# An antibody Fv against 5-carboxymethyl-2-hydroxymuconate isomerase

The starting design was an antibody Fv set against two helices of 5-carboxymethyl-2-hydroxymuconate isomerase from Rhodobacterales. Its heavy-chain loops covered most of the site, with the light chain along one side.

Target sequence: MPHIVIEHSKGLENSHDLQALCDRLWDVFAAHASIKGPETVRVRTIATTASRIGVEPQTFAHATLLLLPGRDEATRGDLAKITLAALEEALPDVGSLTVRLSDLNPPYLKRML

Starting design: VH: EVQLVESGGGLIQPGGSLRLSCAASGLEVSLWFMHWVRQAPGKGLEWVSVLLFLDKTYYADSVKGRFTISRNNSKNTLYLQMNSLRAEDTAIYYCAREFARRLPSWGQGTLVTVSS VL: DIQMTQSPSSVSASVGDRVTITCRASQGISNYLAWYQQKPGKAPQLLIYAASKLHSGVPPRFSGSGSGTDFTLTITSLQPEDFASYYCQQMLSFEDATFGGGTKVEIK

Predicted starting complex, target first:
């Protein structure tokens, strides 16, 4: 049940195709053999209202990969690398790009139409 | 700078086999969906194959069962193994990198000629 | 297998002309349609993706429109460097990523 959440510095949505980034990450996770039920993949971006980081330019994007637990470290590393590559392609001029995994610990409930 | 360089093309007789290589630099082939696209002399583009993650593959009907797409991650190289070649397989073969259902990066191609 | 019918197969035009190229899909492909330019002896280059979005670095005289089955590439003021072949490609699924037959834009 992947949720890929990309928090980013204000203004990136005006100068970058963030929808294309979401589309790429959806394809990445839907096509990855460790992901069951590709219809359950959800990708979104969230613009922040204020930020400060330790690099120039003062721009960032941070992806959190919210996945059900149970994948091994090699698989988790693979998904993180693939996600970072997508961020680099879509956001080549952004000062800080980071990716982390976080577990969707039970209980996790869903309803699909 | 992303570069894709195809090699391994040449003249081959019908029924023969040939393996094409696509050496990549500036990108890691294991992180992207990778395609082969061909173009017969004086003709249009024809999609051939795609390699997704964990070696999931798809092929055009015209090459299914004869061609195999693969990669070697340590050499950062994509391959196309072509068996049972036919005259209609004569083409320039391009490798291409996908991003979100389009192909922003292409090699310059390698020519395969299948002729008696 | 989704067939892409591209027309015209060729067009003769002058610098400054408006050129319109169409692609029709044999079934609905939503907006999973890209356009490519290919100059003689060169690899194709991406122009338009998602039916209407310009790839980075593509001049604004290029535009794409359409969804579903009918798609259009328009060049609003043809330049000398635009004499090339143009191809549409659908990628609704990864099983079948077919191209249109191409349109050659030639100098009149």
């Amino acid at each position: 049940m992947p949720h890929i959440v990309i928090e980013h510095s204000k203004g990136l949505e005006n100068s970058h195709d963030l929808q294309a980034l979401c589309d790429r990450l959806w394809d990445v996770f839907a096509a990855h053999a460790s992901i069951k039920g590709p219809e359950t993949v959800r990708v979104r971006t969230i613009a922040t209202t204020a930020s400060r980081i330790g690099v120039e330019p003062q721009t960032f994007a941070h992806a959190t990969l919210l996945l059900l637990p149970g994948r091994d470290e090699a698989t988790r590393g693979d998904l993180a690398k693939i996600t970072l590559a997508a961020l680099e392609e879509a956001l080549p001029d952004v000062g800080s790009l980071t990716v982390r995994l976080s577990d969707l610990n039970p209980p996790y409930l869903k309803r699909m139409l | 700078e992303v570069q894709l360089v195809e090699s391994g093309g040449g003249l081959i007789q019908p029924g023969g086999s040939l393996r094409l290589s696509c050496a990549a630099s500036g990108l890691e082939v294991s992180l992207w969906f990778m395609h082969w696209v061909r173009q017969a002399p004086g003709k249009g583009l024809e999609w051939v194959s795609v390699l997704l993650f964990l070696d999931k593959t798809y092929y055009a009907d015209s090459v299914k069962g004869r061609f195999t797409i693969s990669r070697n991650n340590s050499k950062n190289t994509l391959y196309l193994q072509m068996n049972s070649l036919r005259a209609e397989d004569t083409a320039i073969y391009y490798c291409a990198r996908e991003f979100a259902r389009r192909l922003p990066s292409w090699g310059q191609g390698t020519l395969v000629t299948v002729s008696s | 297998d989704i067939q892409m019918t591209q027309s015209p197969s060729s067009v003769s035009a002058s610098v400054g002309d408006r050129v319109t190229i169409t692609c029709r899909a044999s079934q609905g492909i939503s907006n999973y349609l890209a356009w490519y330019q290919q100059k003689p002896g060169k690899a194709p280059q991406l122009l338009i993706y998602a039916a209407s979005k310009l790839h980075s670095g593509v001049p604004p005289r290029f535009s794409g429109s359409g969804s579903g089955t009918d798609f259009t590439l328009t060049i609003t003021s043809l330049q000398p460097e635009d004499f090339a072949s143009y191809y549409c490609q659908q990628m609704l699924s990864f099983e079948d990523a077919t191209f249109g037959g191409g349109t050659k834009v030639e100098i009149k």

Heavy-chain CDR-H1 and CDR-H3 spanned both helices, forming salt bridges to target D27, K81 and E89. CDR-H2 reached target A33, while the light chain met target D17 and D27. Numbering is sequential along each chain and follows no antibody scheme.

All structures and changes in binding came from computation, not measurement. Each mutant was compared with the parent sequence, the best design at that point.

## The heavy-chain loops over the helices

The first mutant was heavy-chain F99V+R101M. F99 had rested against target A20, R24 and E89, and R101 had formed a salt bridge with target D27. The mutant was a far poorer predicted binder and could not be placed reliably on the target. Losing an aromatic ring and a charge pair together probably removed too much support.

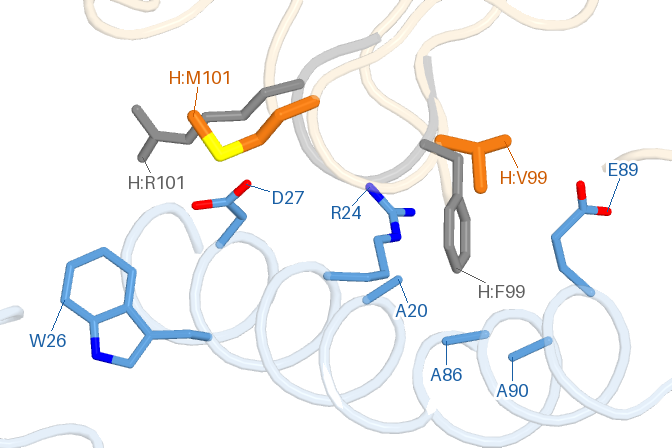
Heavy-chain F99V+R101M laid onto the parent's pose near target R24, D27 and E89, with old side chains gray, new ones orange and target residues blue. These views use one predicted model apiece and draw its polar contacts as dashes; the description keeps to bonds found in a majority of the models.

Heavy-chain L31V + light-chain Y49R changed two separate patches. L31 had touched target K81, I82 and A85 and made a backbone hydrogen bond to target R24, while Y49 had hydrogen-bonded to target D17. This mutant underperformed in silico. V31 kept the same partners and R49 gained a salt bridge with D17, so the contacts alone did not explain the decline.

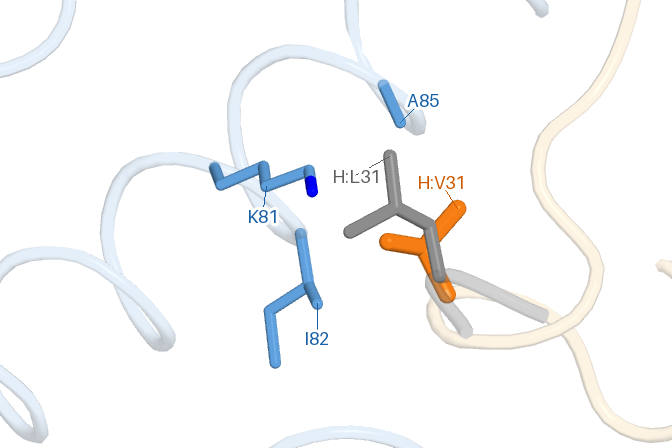
Heavy-chain L31V beside target K81, I82 and A85.

Heavy-chain R102F+P104K altered two CDR-H3 residues: R102 had only grazed target A20, and P104 had made no lasting contact. The result was a better predicted binder and became the parent sequence. K104 formed a salt bridge with target E89, F102 had no stable contact, and heavy-chain F99 reached target L21. The added charge pair was a plausible cause, although neither substitution was tested alone.

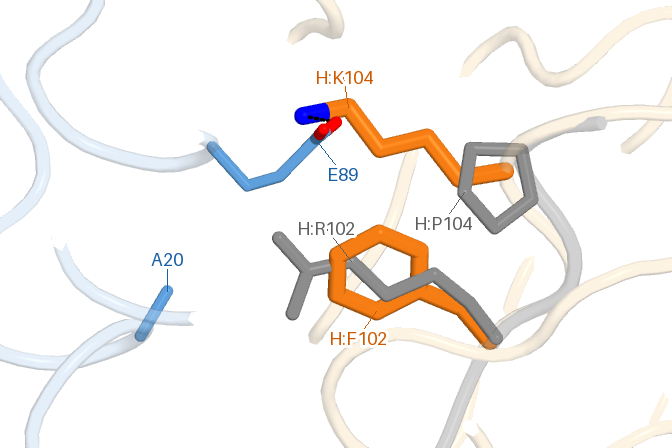
Heavy-chain R102F+P104K with target A20 and E89.

## The edges near target A33 and D17

Heavy-chain L54P replaced a CDR-H2 leucine that lay against target A33. It outperformed the parent sequence in silico and was carried forward. Proline touched the same alanine, so the gain may have come from restricting the loop's backbone to a suitable shape.

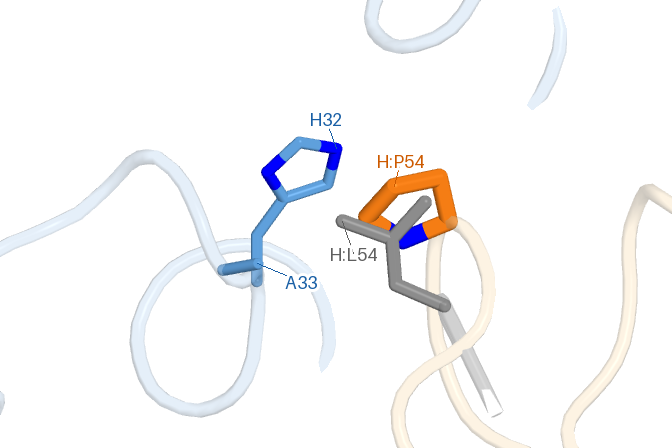
Heavy-chain L54P beside target H32 and A33.

Light-chain Y49F removed the hydroxyl from the framework tyrosine that hydrogen-bonded to target D17. The mutant was a poorer predicted binder. Phenylalanine only brushed D17, suggesting that the ring needed its hydroxyl to engage the carboxylate.

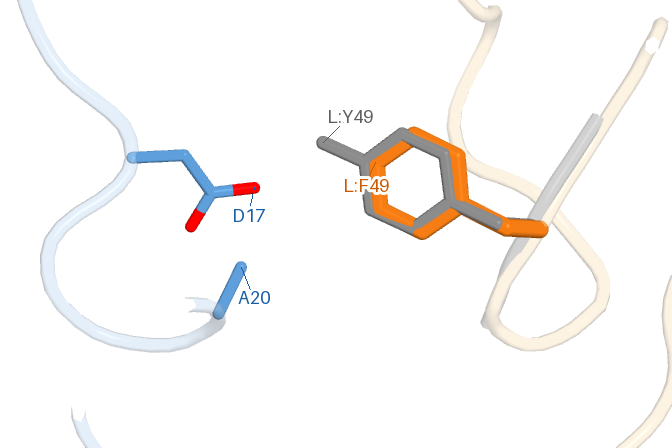
Light-chain Y49F near target D17 and A20.

Light-chain Y49R, now on its own, replaced that same hydrogen-bond donor with a positive side chain. It underperformed in silico, although arginine lay against target D17 and formed a salt bridge. An exposed charge pair on a flexible side chain may have been worth less than tyrosine's more rigidly placed hydrogen bond.

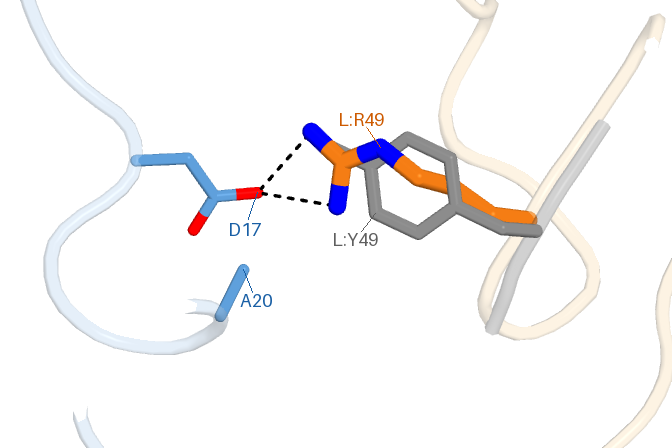
Light-chain Y49R near target D17 and A20.

Heavy-chain L52Y+P54L enlarged a residue that had skimmed target A31 and reversed the proline substitution beside target A33. This was a much poorer predicted binder. Y52 pressed against A31, but L54 had no persistent contact. Losing proline probably cost something, and the bulky tyrosine may also have displaced the loop.

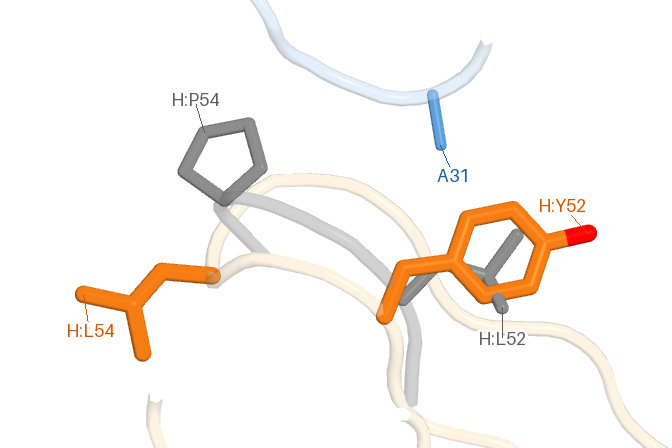
Heavy-chain L52Y+P54L near target A31, with the old binder laid onto the new pose.

## The surface around target R24

Heavy-chain F99S removed the ring lying against target A20, R24 and E89. The mutant underperformed in silico. Serine hydrogen-bonded to E89, but heavy-chain W32 lost target A85 and heavy-chain A100 lost target D23. One polar contact apparently could not replace broad packing across both helices.

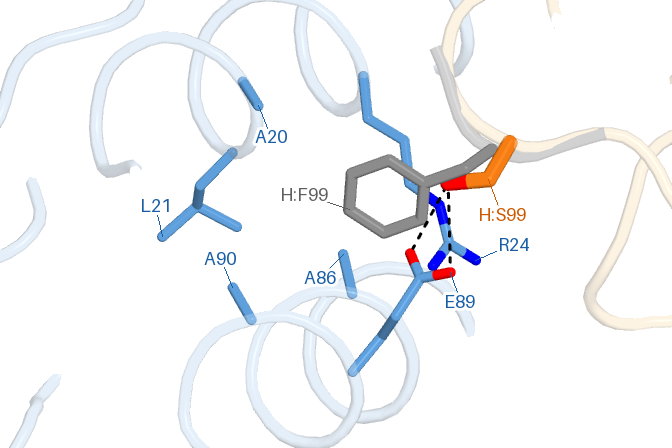
Heavy-chain F99S among target A20, R24, E89 and their neighbours.

Heavy-chain L31Y+F53W enlarged two side chains that shared target I82. L31 had also touched target K81 and A85, while F53 had met target V28 and H32 and made a backbone hydrogen bond with target A33. Predicted binding was about unchanged, and the parent sequence stayed. Y31 kept its backbone bond to target R24 but lost A85. W53 reached target D78 and L79 but lost the A33 bond, so gains and losses may have cancelled.

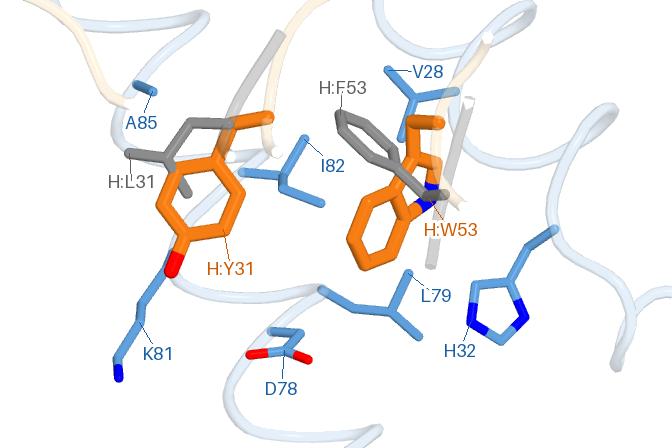
Heavy-chain L31Y+F53W with target V28, H32, D78, L79, K81, I82 and A85.

Heavy-chain E98I removed a negative charge that sat close to the negative target D27. The mutant was a far poorer predicted binder. I98 made only glancing contact with target R24, and heavy-chain F33 gained target V28, which left the drop unexplained. Glutamate may have supported the loop's shape or balanced nearby positive charges.

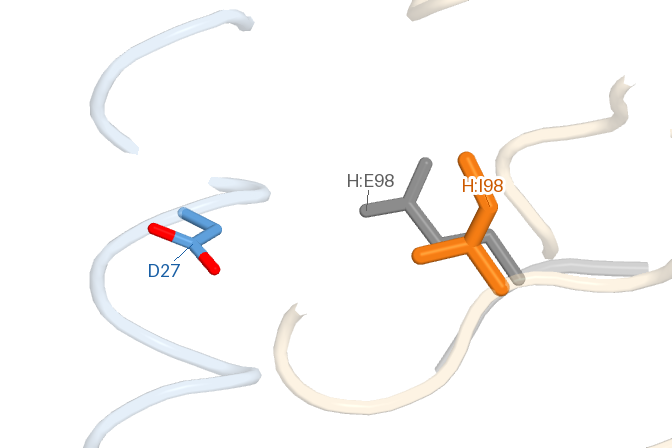
Heavy-chain E98I near target D27.

In heavy-chain A100R + light-chain K53N, the old alanine had nestled against target D23 and R24, and the lysine had formed a salt bridge with target D17. The pair underperformed badly in silico. R100 touched target A20 and R24, while N53 lost hold of the target. Heavy-chain L31 also lost its backbone bond to R24, and heavy-chain F99 left A20. Crowding near R24 and the missing salt bridge could both have contributed.

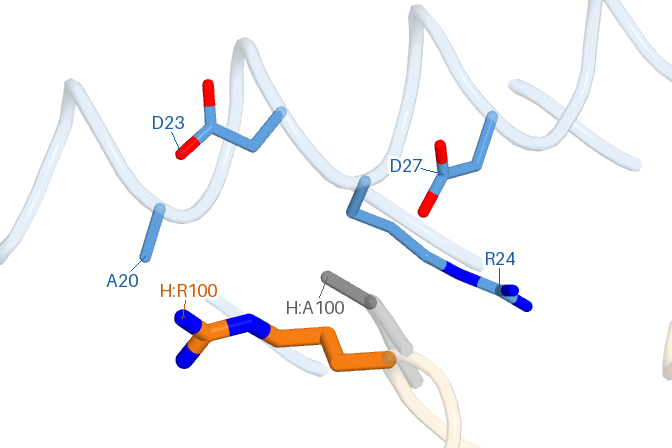
Heavy-chain A100R beside target A20, D23, R24 and D27.

Heavy-chain L31F+A100E enlarged both the leucine against target K81, I82 and A85 and the alanine against target D23 and R24. It was a much poorer predicted binder, with no dependable binding arrangement. Since tyrosine had been accommodated at 31 in another pairing, suspicion fell more on glutamate, which would add bulk and negative charge near target D23 and D27.

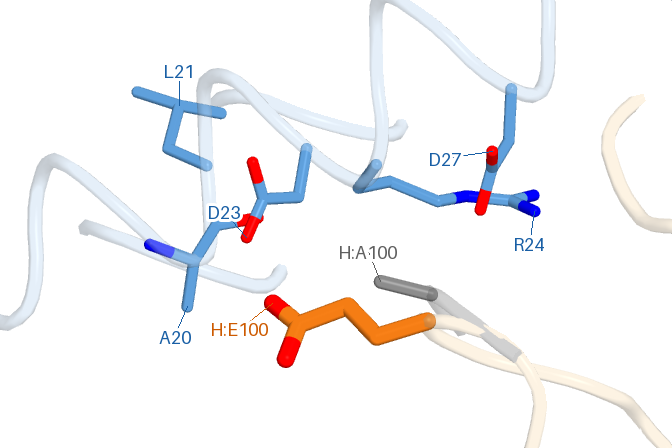
Heavy-chain A100E near target D23, R24 and D27.

## Target D27, E89 and the surrounding helix faces

Heavy-chain R97V + light-chain F94H changed the arginine paired with target E89 and the phenylalanine resting on target D27. The mutant fell far short of the parent sequence in silico. V97 made no sustained contact, whereas H94 still touched D27 and heavy-chain F33 gained target V28. The lost salt bridge was the likelier cause, though it was not isolated.

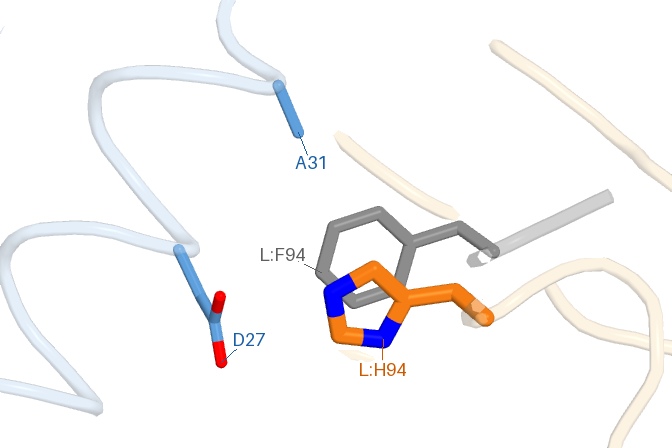
Light-chain F94H beside target D27 and A31.

Heavy-chain L52M+A100P replaced the leucine skimming target A31 and the alanine against target D23 and R24. A far poorer predicted binder resulted. M52 leaned on A31 and P100 shifted to target D27, while heavy-chain F33 lost D27 and heavy-chain L31 lost its bond to R24. Proline may have distorted CDR-H3 and disturbed the neighbouring loop.

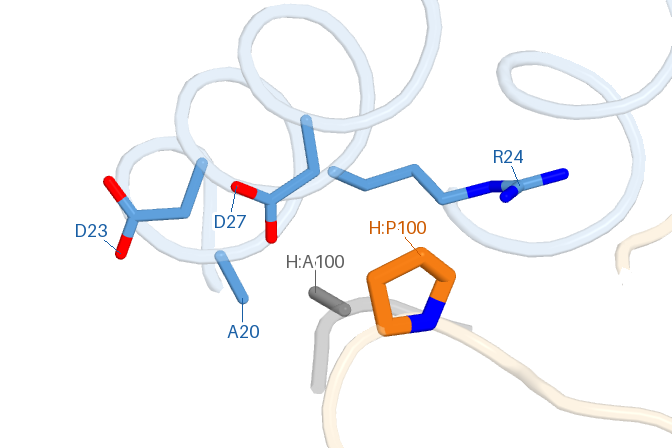
Heavy-chain A100P near target A20, D23, R24 and D27.

Heavy-chain F99N + light-chain Y49N exchanged two aromatics, one against target A20, R24 and E89 and the other hydrogen-bonded to target D17. This mutant underperformed in silico. N99 hydrogen-bonded to R24, but N49 no longer engaged the target. Heavy-chain A100 lost target D23, and heavy-chain K104 lost its packing against E89. Asparagine was probably too small to stand in for these rings.

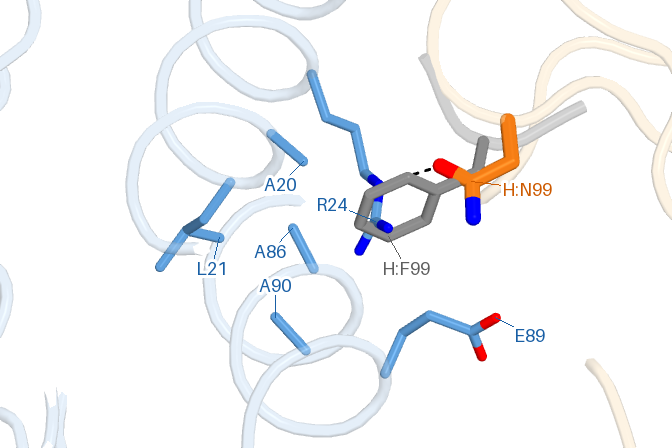
Heavy-chain F99N among target A20, R24, E89 and their neighbours.

Heavy-chain L52I + light-chain S93P changed the leucine at the fringe of target A31 and a CDR-L3 serine with no regular contact. The mutant was a better predicted binder and became the parent sequence. I52 still only grazed A31, and P93 lightly touched target W26 and D27. Heavy-chain F33 gained target R24 and V28 and heavy-chain F53 gained A31, although heavy-chain A100 lost target D23. Either substitution may have helped seat the neighbouring aromatics.

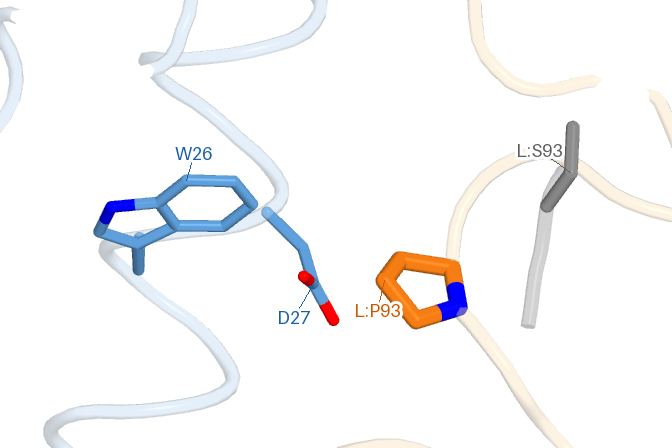
Light-chain S93P beside target W26 and D27.

Heavy-chain L31P replaced the leucine that touched target K81, I82 and A85 and bonded through its backbone to target R24. It underperformed by a wide margin in silico. P31 met target V28 and I82, but the backbone bond disappeared, as did the salt bridge from heavy-chain E28 to K81. Heavy-chain R97 came close to the like-charged R24, and heavy-chain F53 and F99 lost target A31 and A90, respectively. Proline's constrained backbone probably reshaped CDR-H1 and shifted the interface.

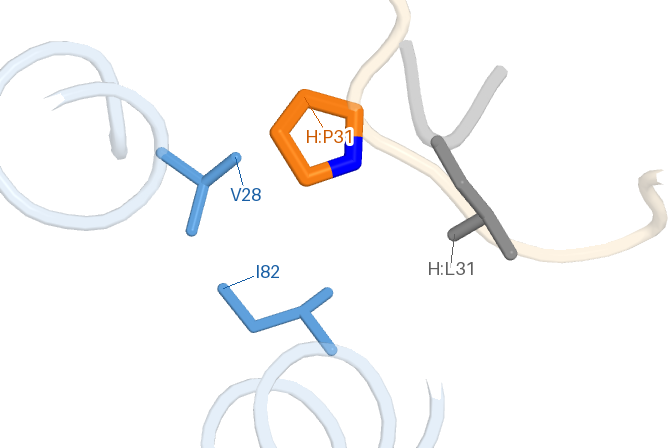
Heavy-chain L31P near target V28 and I82, with the old binder laid onto the new pose.

## The interface as a whole

The best design carried heavy-chain L52I+L54P+R102F+P104K and light-chain S93P. It was a far better predicted binder than the start, with a confidently modelled interface.

Final design: VH: EVQLVESGGGLIQPGGSLRLSCAASGLEVSLWFMHWVRQAPGKGLEWVSVLIFPDKTYYADSVKGRFTISRNNSKNTLYLQMNSLRAEDTAIYYCAREFARFLKSWGQGTLVTVSS VL: DIQMTQSPSSVSASVGDRVTITCRASQGISNYLAWYQQKPGKAPQLLIYAASKLHSGVPPRFSGSGSGTDFTLTITSLQPEDFASYYCQQMLPFEDATFGGGTKVEIK

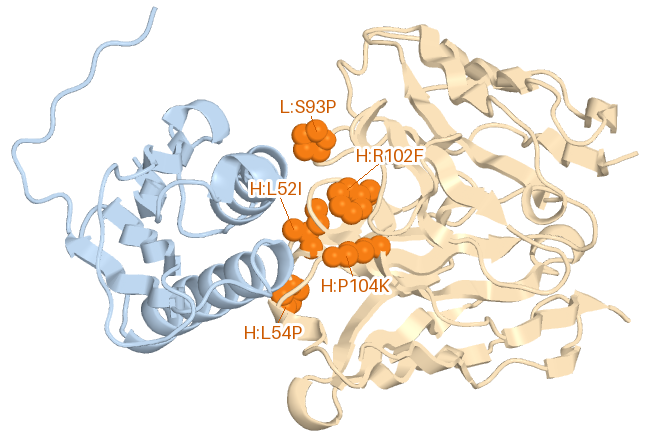
The final complex, with the target pale blue, the binder pale orange and side chains that differ from the start as orange spheres.

The predictions favored broad nonpolar contact across both helices. Heavy-chain L31, W32, F33 and F99 covered the surface around target R24, with heavy-chain F53 and light-chain F94 near target A31. Heavy-chain position 99 preferred its aromatic ring, and 31 appeared to need a backbone able to bond to R24. Small alanine seemed best at heavy-chain 100, although its replacements all came in pairs.

Around this centre, the favored design matched target charges: heavy-chain R97 and K104 with E89, heavy-chain R101 with D27, and heavy-chain E28 with K81. Target D17 was best met by light-chain Y49, hydroxyl included, alongside light-chain K53.

The predictions favored proline at heavy-chain 54 and accepted it at light-chain 93, but argued against it at heavy-chain 31 and probably 100. They also discouraged trading the aromatic contacts for small polar residues, crowding target R24, or making heavy-chain E98 hydrophobic merely because it sat near a like charge.